Scientist: The target is 6-carboxytetrahydropterin synthase QueD from an unclassified Enterococcus, and the binder is an antibody Fv with a heavy chain (HC) and a light chain (LC), each numbered straight through from its first residue.
Target sequence: MIITKIFQFDMAHMLDGHDGKCRNLHGHTYKLKTGIKGELIQKGPQKGMVMDYGEIKDIVNENILSKMDHAYIFDKNSNVESEISSILIKNNQKVYCFDERTTAENLSKHIYKILKGKIPNLIFVEVFETPSSSAYFGDYNE
Starting binder: VH: EVQLVQSGPELKKPGASVKVSCKASGYDSDVLMLNWVRQAPGQGLEWMGWINMFNGKTTYADDFKGRFVFSLDTSVSTAYLQISSLKAEDTAVYYCERVGQPGNWGQGTLVTVSS VL: DIQVTQSPSSLSASVGDRVTITCITSTDEKFKLNWYQQKPGKVPKLLISGATTLEPGVPSRFSGSGSGTDFTLTISSLQPEDVATYYCLQTRLDSDTFGQGTKVEIK

The two are predicted to dock like this:
């Protein structure tokens, strides 16, 4: 049985060095879809569930949304992205640092690694930058 | 919230070097910038510059370009101020303060330079 | 190149007096101007941020005002515990500049 839960958060970013529109500073309302696989709980207050949705919500809020929602996300290896982050930090604004370009692909891998350490049965995440564009990452079969 | 804990007082002779530490601990924040601020005995506060604890990038005030070097060790969330070729006028309390949260100061480190 | 001139350098007043401290900046930079209190042997404490915003836990007798290049810290009714040196700080994108300080004493 696979259950899913969807979250939403807003971030601004740029892709320094990109040849298209994404090189400009812009924002997305991201959707984060989490997929958890397991068998149904047989006894207790969570009987008939794979995992309590409230528990998933608490973990994702604490580890992802509290840090990323309304943040400027940036690649520390980019001079221009780092300079913008310094301006934002000086003005007490929220930032989130990456070691690489802030693509949906890299974001999905990053979020998966964090959440997998907290939800052992997590099998995938999917990060949507727009309603029609997403990156899907996880332990699905080959 | 971040807590800033500085190393203890130092007594040095002219010409020596000193290294003051400022350890950031407490709340789980990946991005931190620190000011360094000097206060000589009976004198006012002087901004020395800042360091980005995440990437090590530094900015120095004009009067502190040279003998004053900021550095960091990200593995222990610690910033350092090194002062080389110490002079008597370097006698002061040295503070670290979190950039963008101007009320978050370390306790200060007294450096005394005396023959 | 930013200059911040704080006046007076010292003052002496009675308990209950209204005290004003001024901070004049060399440029009209609308970035933050902060006010700090430093008691002897203590670390500086933030009182006012953004020229006018009173920080949590700071007594309401403290207030900040001003715009452009002229800024004022006011203590409406001086108390014995307000004996300290007060500093203004102008912050910019690439530098910070402290005023030279105002020492406040009780007569």
């Amino acid at each position: 049985m696979i259950i899913t839960k969807i979250f939403q958060f807003d971030m601004a970013h740029m892709l320094d060095g990109h040849d298209g529109k994404c090189r400009n500073l812009h924002g997305h309302t991201y959707k984060l879809k989490t997929g958890i696989k397991g068998e149904l709980i047989q006894k207790g207050p969570q009987k008939g569930m794979v995992m309590d949705y409230g528990e998933i919500k608490d973990i994702v809020n604490e580890n992802i949304l509290s840090k990323m929602d309304h943040a400027y996300i940036f690649d520390k290896n980019s001079n221009v992205e780092s300079e913008i982050s310094s301006i934002l930090i000086k003005n007490n604004q929220k930032v989130y640092c990456f070691d690489e370009r802030t693509t949906a692909e890299n974001l999905s891998k990053h979020i998966y690694k964090i959440l997998k350490g907290k939800i052992p049965n997590l099998i995938f995440v999917e990060v949507f930058e727009t309603p029609s564009s997403s990156a899907y990452f996880g332990d699905y079969n080959e | 919230e971040v807590q800033l804990v500085q190393s203890g007082p130092e007594l040095k002779k002219p010409g020596a070097s000193v290294k003051v530490s400022c350890k950031a601990s407490g709340y789980d924040s990946d991005v931190l910038m620190l000011n360094w601020v000097r206060q000589a005995p009976g004198q006012g506060l002087e901004w020395m510059g800042w360091i980005n604890m995440f990437n090590g990038k530094t900015t120095y005030a004009d009067d502190f370009k040279g003998r004053f070097v900021f550095s960091l060790d990200t593995s222990v969330s610690t910033a350092y101020l090194q002062i080389s070729s110490l002079k008597a006028e370097d006698t002061a309390v040295y503070y670290c303060e979190r950039v963008g949260q101007p009320g978050n100061w370390g306790q200060g480190t007294l450096v005394t330079v005396s023959s | 190149d930013i200059q911040v001139t704080q006046s007076p350098s010292s003052l002496s007043a009675s308990v209950g007096d209204r005290v004003t401290i001024t901070c004049i900046t060399s440029t009209d930079e609308k970035f933050k101007l902060n006010w700090y209190q430093q008691k002897p042997g203590k670390v500086p404490k933030l009182l006012i941020s953004g020229a006018t915003t009173l920080e949590p836990g700071v007594p309401s007798r403290f207030s900040g005002s001003g715009s452009g290049t002229d800024f004022t810290l006011t203590i409406s009714s001086l108390q014995p515990e307000d004996v300290a040196t007060y500093y203004c700080l102008q912050t910019r994108l690439d530098s910070d500049t402290f005023g030279q300080g105002t020492k406040v004493e009780i007569k």
Both the interfaces and the changes in binding discussed here are computed, the latter by a model that scores predicted complexes, and none of it is measured. In the first step, HC Q101 in CDR-H3 becomes arginine. Would the Q101R substitution tend to improve or spoil binding to the target?

Colleague: It is predicted to improve it, by a large margin. Q101 has no steady contact with the target, whereas R101 hydrogen-bonds to the target's N92, in the loop just after a helix. Arginine is long and polar, so it probably reaches an asparagine that the glutamine leaves alone. R101 enters the current lead.

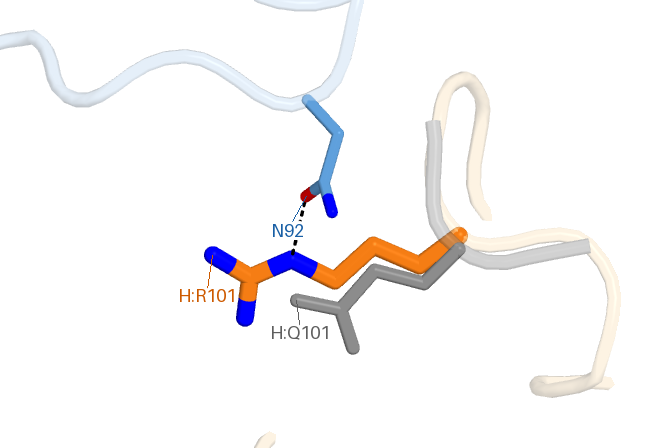
Close-up of HC Q101R, with the old side chain in gray, the new one in orange and the target's N92 in blue. These views use one predicted model apiece and draw its polar contacts as dashes; the text follows the consensus of the predictions, so the two can differ.

Scientist: Next is HC M33V, in CDR-H1. Is that something I'd regret ordering, binding-wise?

Colleague: Probably; predicted binding gets much worse. In the starting design, M33 lies against the target's S86 and I89, on the helix. With V33, the model can't settle on a reliable placement, so there are no new contacts to read. Valine is shorter than methionine, and my inference is that it fills this spot poorly. M33 stays.

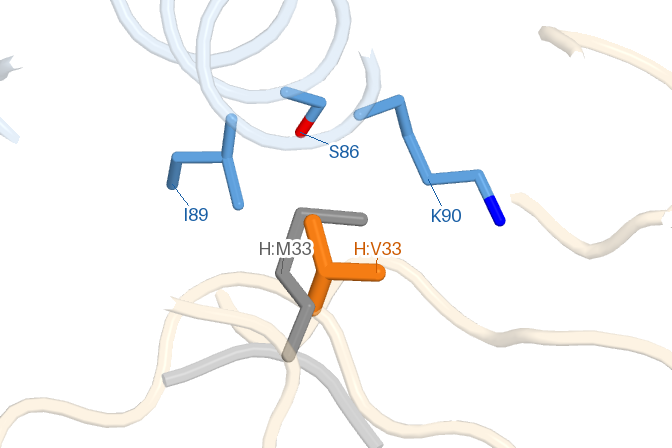
Close-up of HC M33V, with the target's S86, I89 and K90.

Scientist: Back to CDR-H3, with HC R101G. Does this variant still hold onto the target as well as the current lead?

Colleague: No, it is predicted to hold on far less well. G101 has no side chain to reach with, and the hydrogen bond to the target's N92 disappears. Around it, HC L32 gains contact with I89 and HC M33 with K90, while HC V31 lets go of V95. Those gains evidently don't compensate, and the missing polar contact is the likeliest reason. R101 stays.

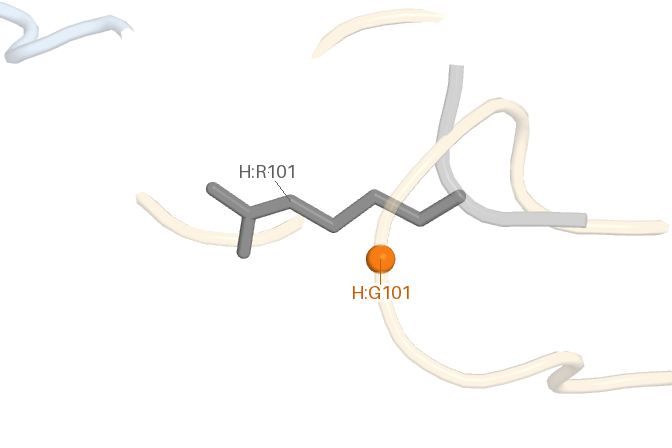
Close-up of HC R101G, with the old binder laid onto the new pose and no target residue near enough to be drawn.

Scientist: I'm deciding whether to order HC F54I, in CDR-H2. Does it bind the target better or worse than the current lead?

Colleague: Worse; binding is predicted to drop. F54 nestles among the target's F74, K76, I89 and C97. I54 keeps F74 and K76 and picks up S82, but loses I89 and C97. The whole pose shifts too: HC L32 moves onto F74, I89 and C97, while HC V31 leaves V95 and HC V99 leaves K90. Isoleucine is greasy but lacks the broad aromatic ring, which may be why it covers this patch less well. F54 stays.

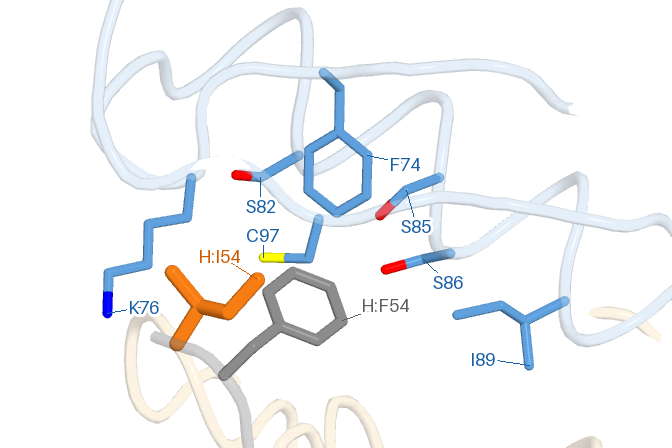
Close-up of HC F54I, with target residues including F74, K76, S82, I89 and C97.

Scientist: Now the light chain: LC R92N, in CDR-L3. Does that variant lose affinity for the target?

Colleague: Yes, some affinity is predicted to be lost. The direct contact doesn't say why, because residue 92 hydrogen-bonds to the target's K90 through its own backbone, and it does so with either side chain. Elsewhere, HC V99 loses K90 and HC V31 loses V95, while HC L32 gains I89 and C97 and HC M33 gains K90. That is a mixed picture, so the cause stays open. R92 stays.

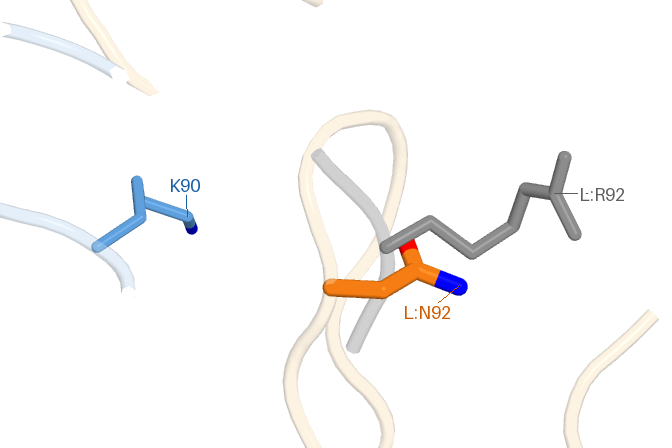
Close-up of LC R92N, with the target's K90.

Scientist: HC V99I is a small change in CDR-H3. Would it tend to improve or spoil binding to the target?

Colleague: It is predicted to spoil it. V99 touches the target's K90; I99 touches both K90 and I89, so the local contact actually grows. But the pose shifts, with HC L32 moving onto I89 and C97, HC F54 reaching S82, and HC V31 leaving V95. The extra bulk may disturb the fit, though the contacts alone don't prove it. V99 stays.

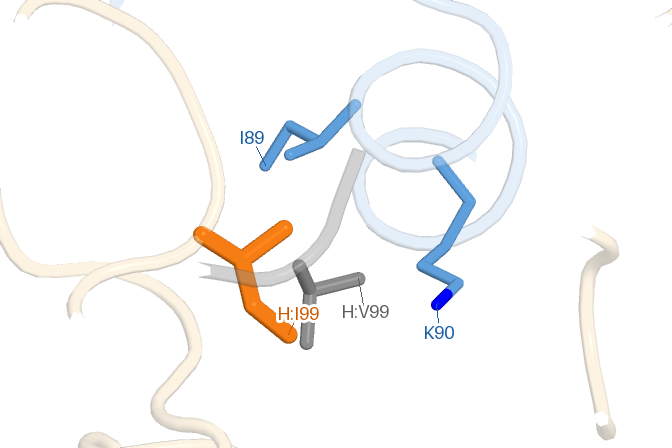
Close-up of HC V99I, with the target's I89 and K90.

Scientist: In CDR-L1, LC K32 becomes leucine. Is K32L something I'd regret ordering, binding-wise?

Colleague: No, it is predicted to improve binding, clearly if not dramatically. K32 makes only a marginal contact with the target's N91, while L32 rests against both N91 and N92. The heavy chain also resettles: HC L32 gains I89, HC M33 gains K90 and HC F54 gains S82, at the cost of V31's contact with V95. A plausible reason is that a neutral, compact leucine sits closer to this surface than a charged lysine does. L32 joins R101 in the current lead.

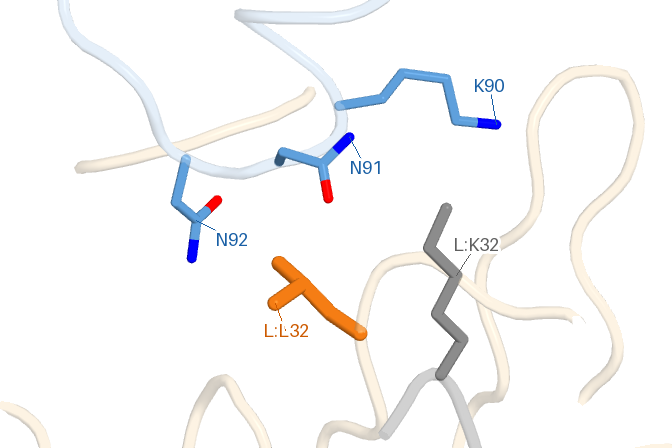
Close-up of LC K32L, with the target's K90, N91 and N92.

Scientist: LC D94N is in CDR-L3. Does the variant still hold onto the target as well as before?

Colleague: Yes, and even better, according to the prediction. Yet neither D94 nor N94 has a steady contact with the target. The one recorded change is next door, where LC L93 gains contact with S86. The mutation removes a negative charge and may let the loop settle differently, but the contacts don't really explain the gain. N94 is carried forward.

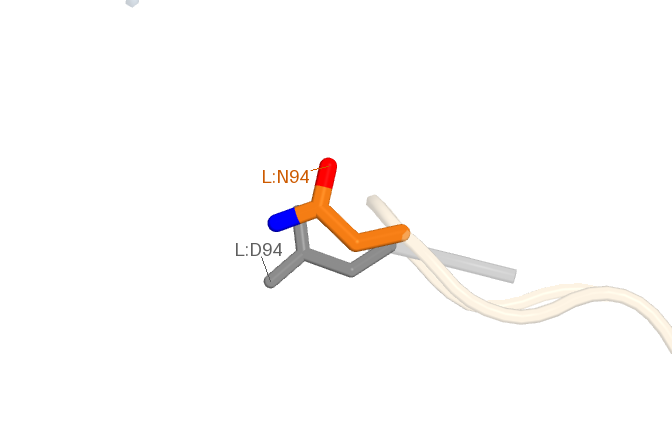
Close-up of LC D94N, with no target residue near enough to be drawn.

Scientist: I'm deciding whether to order HC N52R, in CDR-H2. Does it bind the target better or worse than the current lead?

Colleague: Worse; binding is predicted to drop sharply. N52 only grazes the target's S86. R52 hydrogen-bonds to S86 and to the backbone of S82, which looks attractive in isolation. Meanwhile HC L32 loses I89 and C97 and HC M33 loses K90, though HC D30 gains C97 and HC V31 gains V95. The likely reading is that the bulky, charged arginine costs more in CDR-H1 packing than its hydrogen bonds repay. N52 stays.

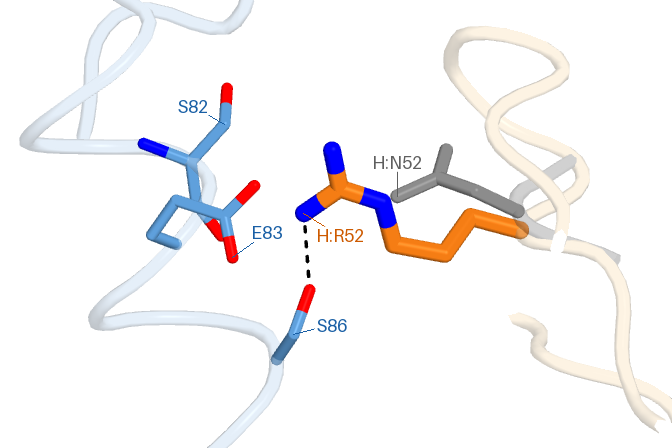
Close-up of HC N52R, with the target's S82, E83 and S86.

Scientist: LC D96W changes the end of CDR-L3. Does that variant lose affinity for the target?

Colleague: Yes, a large loss of affinity is predicted. D96 forms a salt bridge with the target's K90, its negative charge paired with the lysine's positive one. W96 carries no charge to replace it, and the model can't place it with confidence. Losing the charge pair is the simplest explanation. D96 stays.

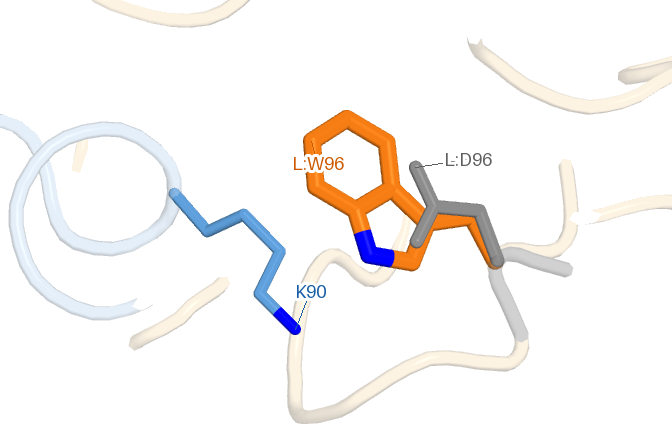
Close-up of LC D96W, with the target's K90.

Scientist: One position earlier, there is LC S95R. Would that substitution tend to improve or spoil binding to the target?

Colleague: It is predicted to spoil it badly. S95 has no steady contact with the target, and R95 manages only a glancing one with K90. Two positive charges near each other repel, which may be the problem. HC V99 also loses I89 and LC L93 loses S86, while HC N52 gains a hydrogen bond to S86. S95 stays.

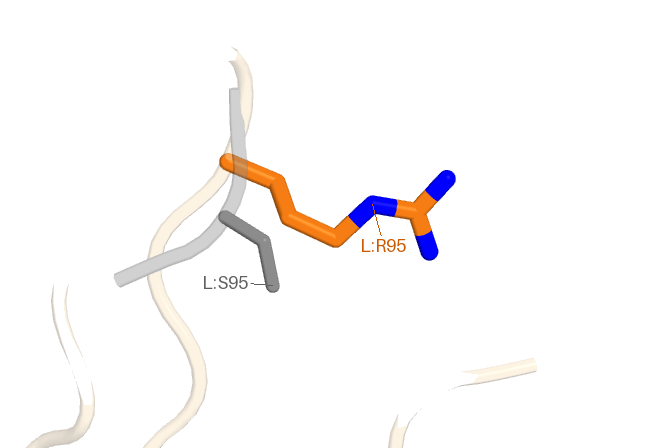
Close-up of LC S95R, with no target residue near enough to be drawn.

Scientist: LC R92 comes up again, this time as R92E. Is it something I'd regret ordering, binding-wise?

Colleague: Probably; predicted binding gets worse. As with R92N, the backbone hydrogen bond to the target's K90 survives. The recorded loss is LC L93's contact with S86. An acidic residue near a lysine might sound helpful, but neither the neutral nor the negative replacement matches arginine here, and the contacts don't show what arginine contributes. R92 stays.

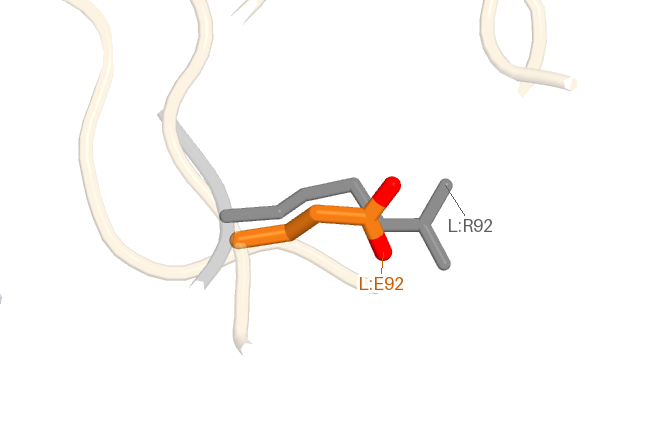
Close-up of LC R92E, with no target residue near enough to be drawn.

Scientist: HC W50G, in CDR-H2, removes a large side chain. Does the variant still hold onto the target as well as before?

Colleague: No, it is predicted to hold on less well. W50 makes just a slight contact with the target's K90 in the current lead, and G50 makes none. HC L32 also loses C97, although HC N52 gains a hydrogen bond to S86. Swapping a big aromatic for glycine probably leaves space that nothing fills. W50 stays.

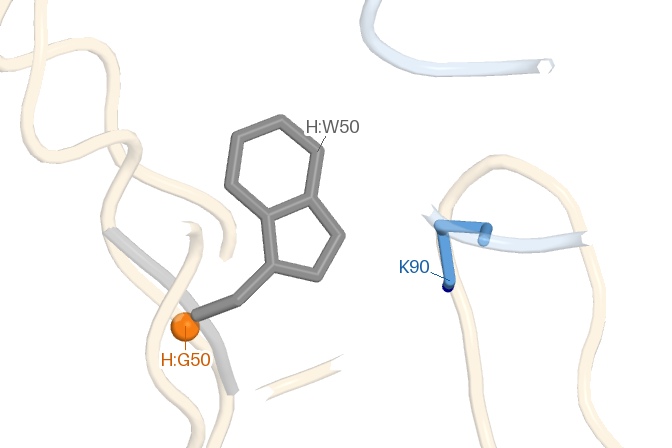
Close-up of HC W50G, with the target's K90.

Scientist: I'm deciding whether to order HC F54Y, which keeps the ring and adds a hydroxyl. Does it bind the target better or worse than the current lead?

Colleague: Worse, and by a wide margin in the prediction. F54 now lies against the target's F74, K76, S82 and C97. Y54 keeps all of those but K76, and adds hydrogen bonds to S85 and to the backbone of S82. HC N52 gains one to S86, while LC F31 loses I87. Despite the extra hydrogen bonds, the polar hydroxyl seems to be a poor trade in a largely greasy spot. F54 stays.

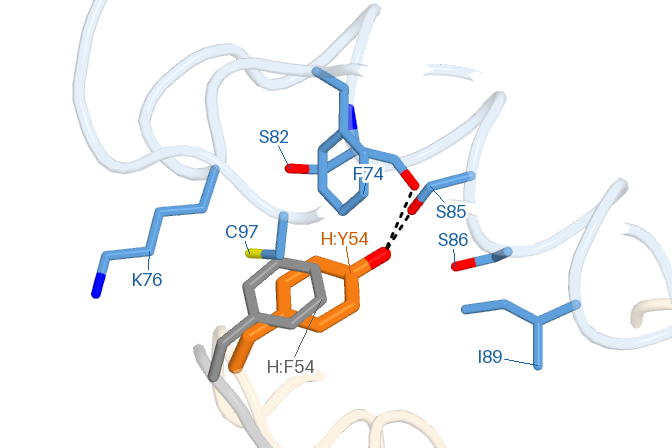
Close-up of HC F54Y, with target residues including F74, K76, S82, S85 and C97.

Scientist: At the same position, there is HC F54E. Does that variant lose affinity for the target?

Colleague: Yes, a large loss is predicted. The aromatic packing has no clear replacement, since the model finds no dependable position for E54. A negative charge is likely a bad match for F74 and C97, and having K76 nearby evidently doesn't rescue it. F54 stays.

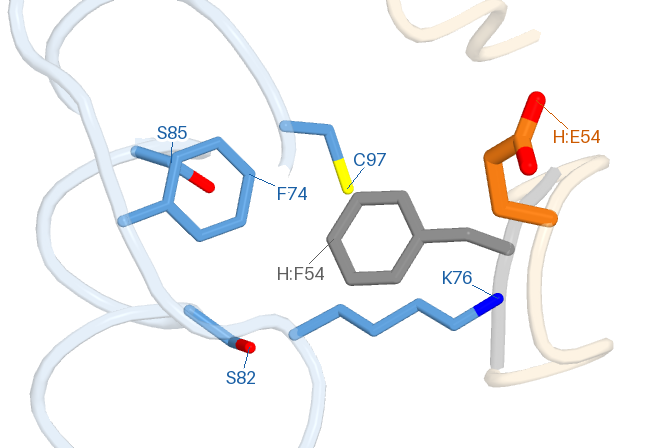
Close-up of HC F54E, with the target's F74, K76, S82, S85 and C97.

Scientist: HC Y27H sits in CDR-H1. Would it tend to improve or spoil binding to the target?

Colleague: It seems to do neither; predicted binding is about the same. Neither Y27 nor H27 has a steady contact with the target, which fits the flat result. The current lead keeps Y27.

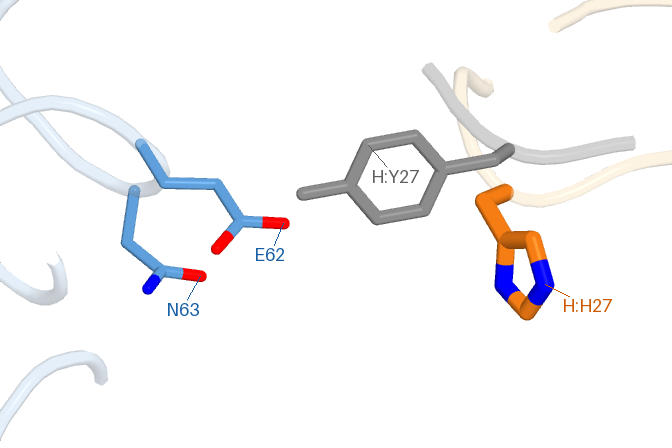
Close-up of HC Y27H, with the target's E62 and N63.

Scientist: So where does the design end up?

Colleague: The overall best carries HC Q101R, LC K32L and LC D94N, and is predicted to bind far better than the start.
Final binder: VH: EVQLVQSGPELKKPGASVKVSCKASGYDSDVLMLNWVRQAPGQGLEWMGWINMFNGKTTYADDFKGRFVFSLDTSVSTAYLQISSLKAEDTAVYYCERVGRPGNWGQGTLVTVSS VL: DIQVTQSPSSLSASVGDRVTITCITSTDEKFLLNWYQQKPGKVPKLLISGATTLEPGVPSRFSGSGSGTDFTLTISSLQPEDVATYYCLQTRLNSDTFGQGTKVEIK

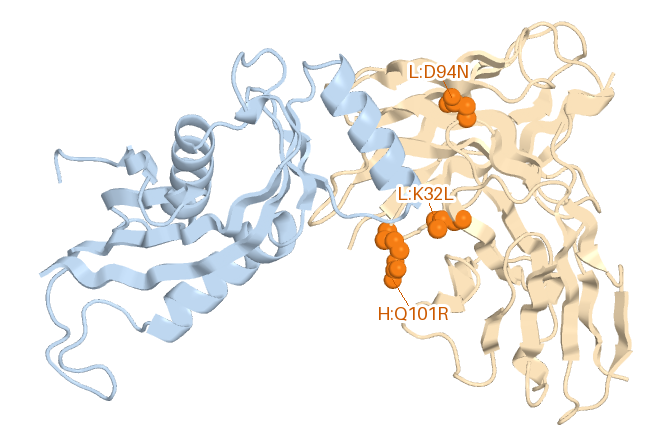
The whole final complex, with the target in pale blue, the binder in pale orange and the side chains that differ from the start as orange spheres.

Scientist: What does this target want from a binder, then?

Colleague: The predictions favor a greasy core with a few well-placed polar contacts around it. HC F54 is the clearest case: it lies against F74, K76, S82 and C97, and isoleucine, tyrosine and glutamate all come out worse, so keep an uncharged aromatic without a hydroxyl. HC M33 and L32 cover the helix around I89, and the shorter valine at 33 fares badly. HC V99 suits its place by I89 and K90 better than isoleucine does.

At the edge, K90 wants a negative partner, which LC D96 supplies; avoid adding a positive charge at LC 95. Near N92, HC 101 favors arginine over glutamine or glycine, and LC 32 favors leucine over lysine. Keep arginine at LC 92 and asparagine at LC 94, though the contacts explain neither preference.

The broader caution is that new contacts aren't automatically gains. N52R and F54Y both add hydrogen bonds and V99I adds packing, yet all three are predicted to weaken binding.